Sequence changes in a nanobody against a Panacea domain-containing protein

Target, a Panacea domain-containing protein from Flavobacterium: MHFKNDIEKIGNTIIYIADKIDDLSKTKLLKILYLLDEFSIKEFGLPFLNLKYEVWQLGPVSQEIFVDLSDDPIILKDYIEINTVENKRFIKSKKPFSDDEFSDNELDLLEKLTQTVKNQPAYVLINFTHKKDSLWYNTASRHNLIEKFEMGIKNSSNIELNFEEILQNEPVKLSIYNHHKKLESSLNAFRTS

Starting nanobody binder, numbered sequentially: QVQLVESGGGSVQAGGSLRLSCVASGDTSSTTAMGWFRQAPGKEREGVAALLLILDVAYYADSVKGRFTVSLDNAKNTVYLQMNSLKPEDTALYYCAAAREFSDDGFDPSEVDYWGQGTQVTVSA

Predicted structure:
Amino acid sequence: MHFKNDIEKIGNTIIYIADKIDDLSKTKLLKILYLLDEFSIKEFGLPFLNLKYEVWQLGPVSQEIFVDLSDDPIILKDYIEINTVENKRFIKSKKPFSDDEFSDNELDLLEKLTQTVKNQPAYVLINFTHKKDSLWYNTASRHNLIEKFEMGIKNSSNIELNFEEILQNEPVKLSIYNHHKKLESSLNAFRTS
Amino acid sequence: QVQLVESGGGSVQAGGSLRLSCVASGDTSSTTAMGWFRQAPGKEREGVAALLLILDVAYYADSVKGRFTVSLDNAKNTVYLQMNSLKPEDTALYYCAAAREFSDDGFDPSEVDYWGQGTQVTVSA
């Protein structure tokens, strides 16, 4: 599994969010995960979960997390479960939150974002990711996906978002982000060999 | 502890404009929303506009929608209320408000954690 060492952080992130947000939908969760990575990169030049995000109709989506949440979780089974109530699927935690994998800055961001969106419907988060000049919008536009999504011809794509684009006017953070990518590339080559 | 200081109030004729400012200081790290309430003499304090800070989502009372705009300057920790097409019924003491948890409509004063001192807006016919 490609993010095996990151499973504890991803799982505990979702535990935290599910403990704070009643009736946490898959769509809302997927947007919160994306926003954690976007905001962490904007603020610190460092990703939060460092997931890969694709351009989908309802905003950025980590395809691997989407798949794991579509039925009973396999990857995240030790951290979360899916409860179905009246044909609605909600994410619930299975164990207490552990902050072992988080820096103080990451805990602050997780708390701030979770509290901000706690009482907001998923469409508020979707609309935020769809703003003109957002990373999602610019990427979707370059690949001629906007009209296809509006017409309902497509609901997803395999086009990947590139966070370097949100750091173009932030040379120090861009340098931090690129250094992190080099280090992670080296670590991932070690792990996969 | 958050301190809120309003400014920009004053007197104006109907149809005029005013811009209110609210500077937030202290430990604002847990603040997720800021906004404006108003209280006319003999009336209860009512919500005017609210801004969900990091998402920049604005909510407005129906009576001011289209005329008032709430905005944020992150660099100055300042929230603005641009009030256009002012009417005599907009006359009130305007309060800046900050909350750590924001409900859907953001207009319940019981959910406000911090209040400013208020700034008077008077609109003459």

Every structure and effect reported here came from a model's predictions rather than from measurement.

Trial 1. With L52→P/D56→P/F102→Y, the binder was predicted to bind far less tightly. In CDR2, position 52 lost its packing against the target's T116 and Q120. The binder adopted a different pose, with P56 against target E150, and Y102 in CDR3 hydrogen-bonding to target Q57 and resting on L58. Proline restricts the backbone, so these swaps may have distorted CDR2.

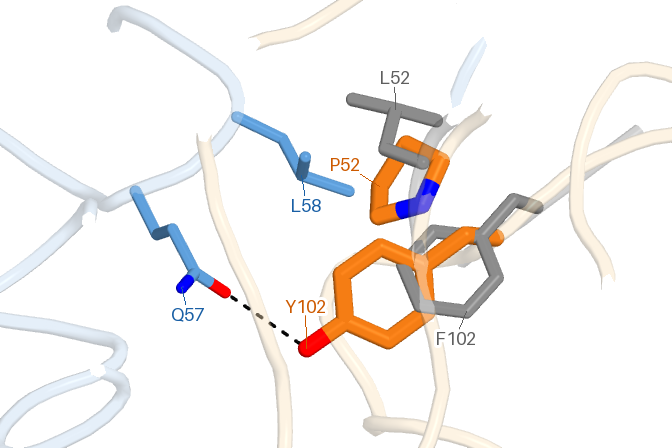
F102→Y and L52→P near target Q57 and L58, with the old binder laid onto the new pose, old side chains gray, new ones orange and target residues blue. These views use one predicted model apiece and draw its polar contacts as dashes; the text follows the consensus of the predictions, so the two can differ.

Trial 2. For L52→M/L55→Y, the computed verdict was a large loss. The binder's L55 had packed against target F39, T116 and F128, with its backbone hydrogen-bonded to K131. The variant could not be placed reliably. A flexible methionine and a bulky tyrosine may have fitted this largely nonpolar surface less well than the leucines.

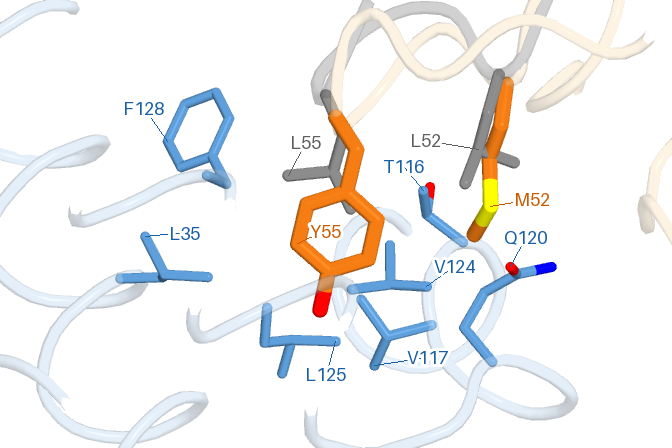
L55→Y and L52→M, laid onto the earlier pose, near target T116, Q120 and F128.

Trial 3. T32→I/I54→L was predicted to bind more tightly, and became the best design so far. In CDR1, I32 covered target Q115 and T116 as threonine had, but with a larger, nonpolar side chain. L54 kept target F39, L113 and T116 while releasing K112. The binder's S29 and T31 lost backbone hydrogen bonds to target K112, and its E101 stopped packing on K118. Better nonpolar fit plausibly outweighed these losses, though neither swap was tested alone.

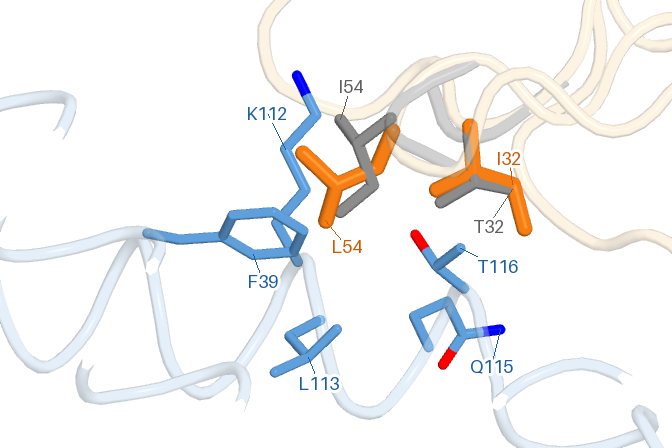
I54→L and T32→I with target F39, K112, L113, Q115 and T116.

Trial 4. With T31→V/R100→K/E101→D, predicted binding stayed about the same, and the swaps were not kept. V31, like threonine, only grazed target K112. In CDR3, K100 made a backbone hydrogen bond to target Q115, and D101 formed a salt bridge with target K118. Such polar contacts may only have repaid the cost of displacing water.

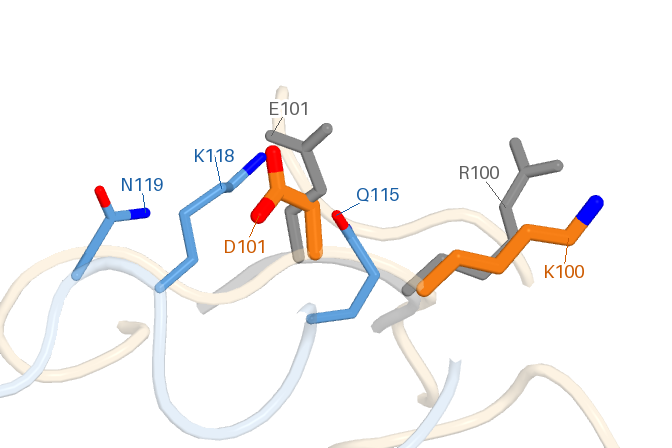
E101→D and R100→K with target Q115, K118 and N119.

Trial 5. For R100→K/S103→K/D104→G, the computed verdict was a gain, making this the best design so far. Positions 100, 103 and 104 merely brushed target Q115, N119 and Q120, both before and after, so contacts did not explain the result. A more positive CDR3 or glycine's backbone freedom might have helped.

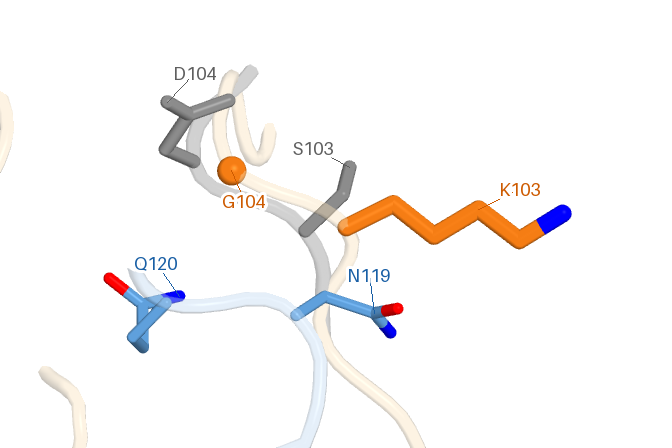
D104→G and S103→K with target N119 and Q120.

Trial 6. L52→F/L55→I/F102→W was predicted to bind far more loosely than the best design so far. F52 kept target T116 but lost Q120. I55 gained target V117 but lost F39 and the backbone bond to K131, while W102 lacked F102's backbone bond to target N119. New contacts from the binder's S29, D56 and Y59 did not compensate. All the swaps were hydrophobic, suggesting that shape mattered too.

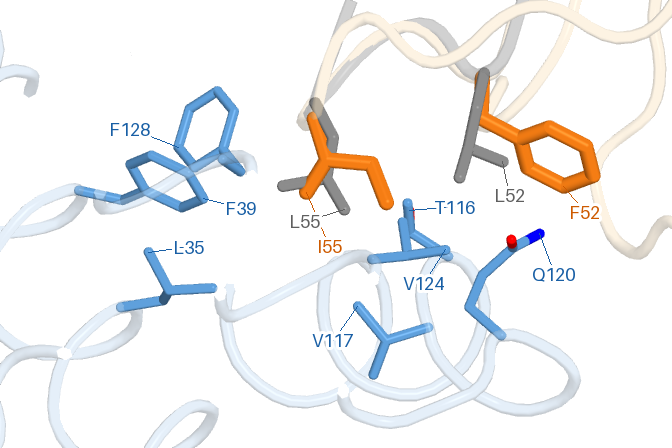
L55→I and L52→F with target F39, T116, V117, Q120 and F128.

Trial 7. With L52→S/L54→Y/D56→T, the modelled binder held the target far less tightly and had no dependable pose. In the best design so far, L54 lay against target F39, L113, T116 and, once again, K112, whereas D56 hardly reached target K131. Serine probably offered too little packing surface, and tyrosine may have been too bulky.

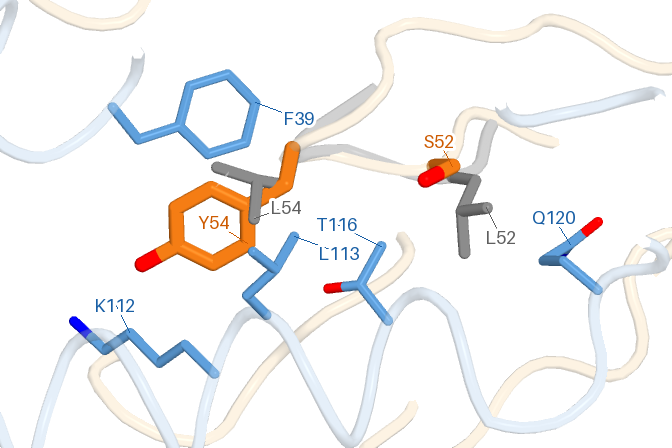
L54→Y and L52→S with target F39, K112, L113, T116 and Q120.

Trial 8. For D105→Q/P109→L, the computed verdict was neutral, and neither swap was kept. These CDR3 positions had no lasting contact with the target before or after, which probably explained their tolerance.

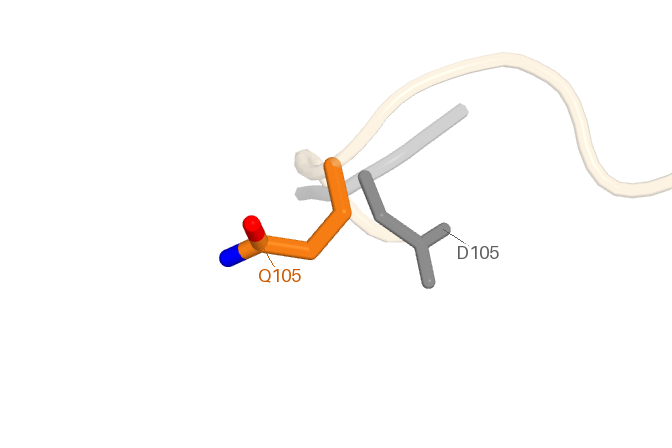
D105→Q, with no target residue close enough to be drawn.

Trial 9. I32→S/L52→I/K103→N was predicted to bind far more loosely. The small S32 kept target T116 but lost Q115, and I52 only skimmed target T116 and Q120. The binder's L55 also left target F39, and F102 lost its bond to target N119. N103 hydrogen-bonded to that asparagine and E101 paired with target K118, but these polar gains apparently could not replace the packing.

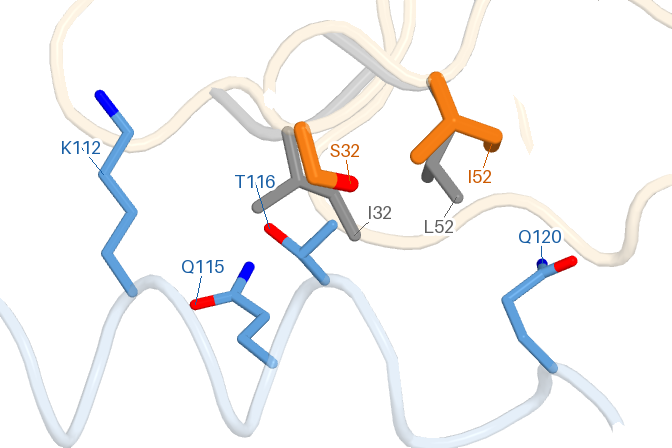
I32→S and L52→I with target K112, Q115, T116 and Q120.

Trial 10. With I32→L/L54→G/F102→S, predicted binding was far weaker, and the model settled on no trustworthy pose. Glycine removed the side chain that had covered target F39 and L113, a likely cost. However, the swaps also altered the residues facing target Q115 and N119, so the cause remained uncertain.

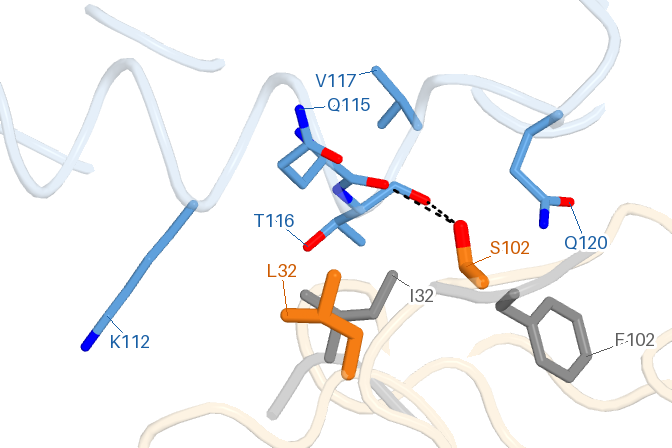
F102→S and I32→L with target K112, Q115, T116, V117 and Q120.

Trial 11. For T31→V/E101→D, the computed verdict was neutral, leaving the best design so far unchanged. V31 stayed at the fringe of target K112, to which the binder's S29 regained a backbone bond. Where E101 had only grazed target Q115, D101 hydrogen-bonded to it and formed a salt bridge with K118. As in trial 4, extra polar contacts brought no predicted benefit.

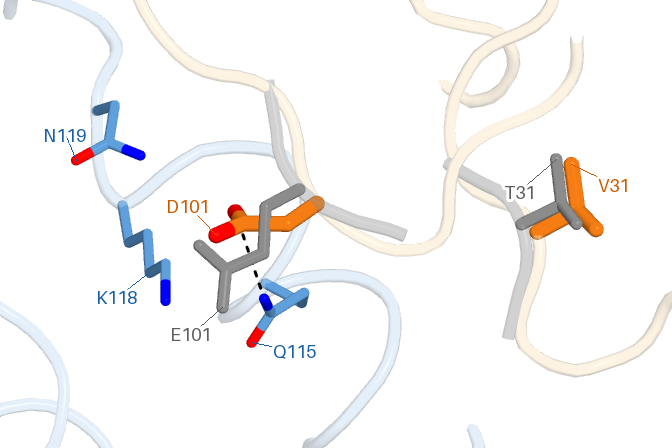
E101→D and T31→V with target Q115, K118 and N119.

Trial 12. E101→D/K103→D/P109→L was predicted to bind more loosely. D101 again engaged target Q115 and K118, L109 stayed clear of the target, and D103 brushed target N119 as lysine had. The other swaps had appeared in neutral variants, so suspicion fell on the charge reversal at 103, though it was not isolated and the contacts offered no explanation.

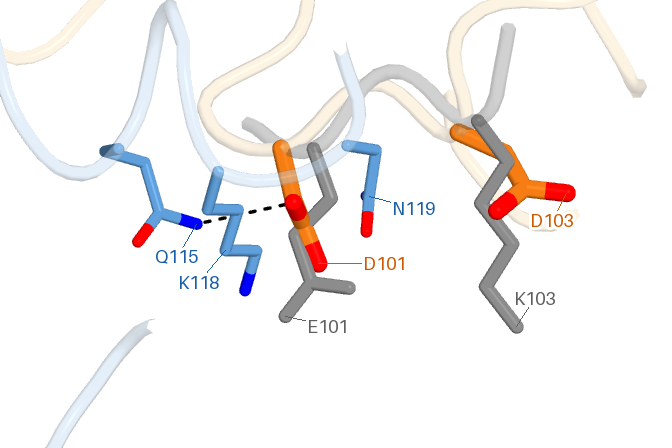
E101→D and K103→D with target Q115, K118 and N119.

Trial 13. With L54→S/F102→T, the binder was expected to bind far less tightly, and its position became uncertain. A small polar serine was probably a poor substitute for leucine against target F39 and L113. Replacing F102 may also have disturbed the backbone that bonded to target N119.

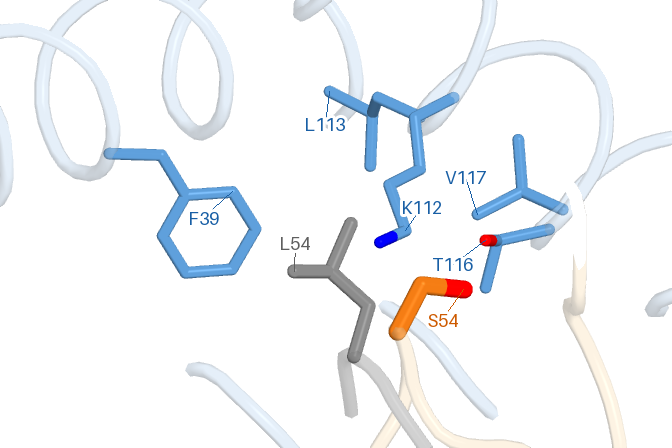
L54→S, laid onto the earlier pose, near target F39, K112, L113 and T116.

Trial 14. For I32→N/K100→D/E101→G, the computed verdict was a loss. N32 traded packing on target Q115 and T116 for packing and a hydrogen bond at K112. D100 settled against target Q115, G101 only grazed it, and F102's backbone bond moved from target N119 to Q120. Losing the nonpolar cover at 32 was one plausible cause.

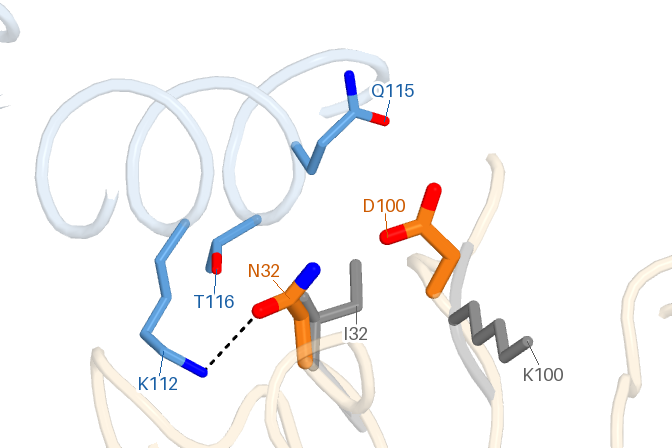
I32→N and K100→D with target K112, Q115 and T116.

Trial 15. T28→A/V57→R/K103→Q was predicted to bind far more loosely, with no reliable pose. The original residues had made only glancing contact with target K112, V124 and N119, respectively, so lost contacts explained little. A long, charged arginine may have been unwelcome beside the target's nonpolar V124.

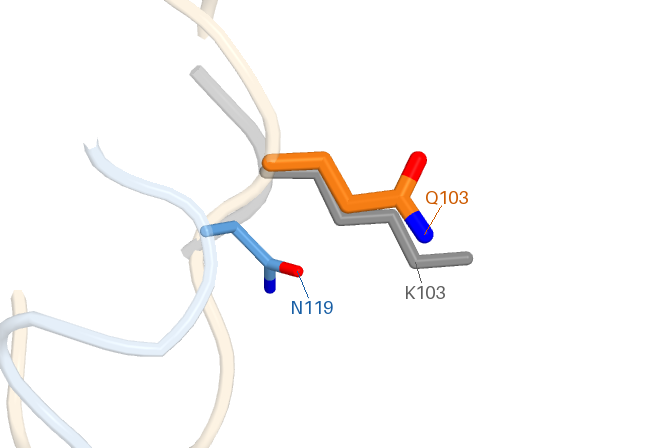
K103→Q, laid onto the earlier pose, near target N119.

Trial 16. With L52→R/G104→M, predicted binding was far weaker, and the binder again could not be placed with confidence. Arginine put a charge where leucine had packed against target T116 and Q120. Methionine added bulk where glycine had skirted target N119 and Q120. Either could have disrupted the fit.

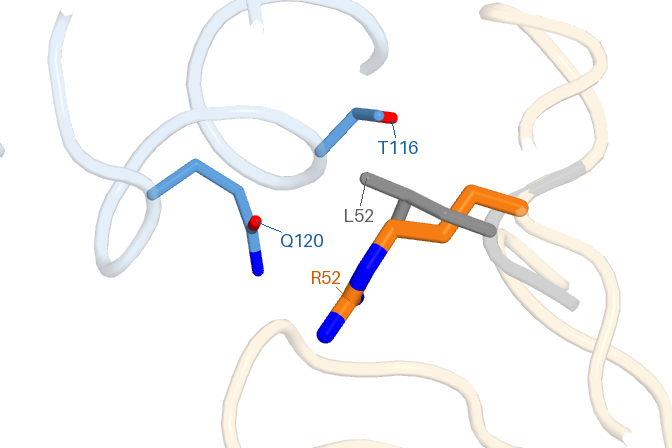
L52→R with target T116 and Q120.

The best design overall came from trial 5 and carried T32→I/I54→L/R100→K/S103→K/D104→G. It had a confidently modelled interface and was predicted to bind far better than the start.

Final binder: QVQLVESGGGSVQAGGSLRLSCVASGDTSSTIAMGWFRQAPGKEREGVAALLLLLDVAYYADSVKGRFTVSLDNAKNTVYLQMNSLKPEDTALYYCAAAKEFKGDGFDPSEVDYWGQGTQVTVSA

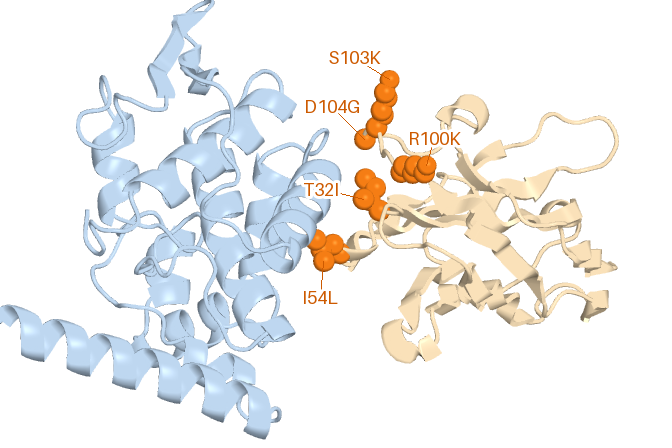
The final complex, with the target pale blue, the binder pale orange and side chains that differ from the start as orange spheres.

The predictions favored aliphatic side chains fitted around the target's helical T116. The binder's I32 covered target Q115 and T116, L52 met T116 and Q120, L54 covered F39, K112, L113 and T116, and L55 reached F39, T116 and F128. Hydrogen bonds to target loops completed the interface: binder Y59 to Q120, the L55 backbone to K131, and the F102 backbone to N119. At the edge, K100, K103 and G104 were favored as a group.

The predictions argued against replacing L52, L55 or F102, even with similar residues, and against glycine, serine or tyrosine at 54. Serine, asparagine or leucine at 32, aspartate at 103 and arginine at 57 also appeared only in poorer variants. Because swaps always came in groups, these cautions remained inferences. Added polar contacts with target Q115 and K118 gave no predicted gain, so preserving the shape of the nonpolar core came first.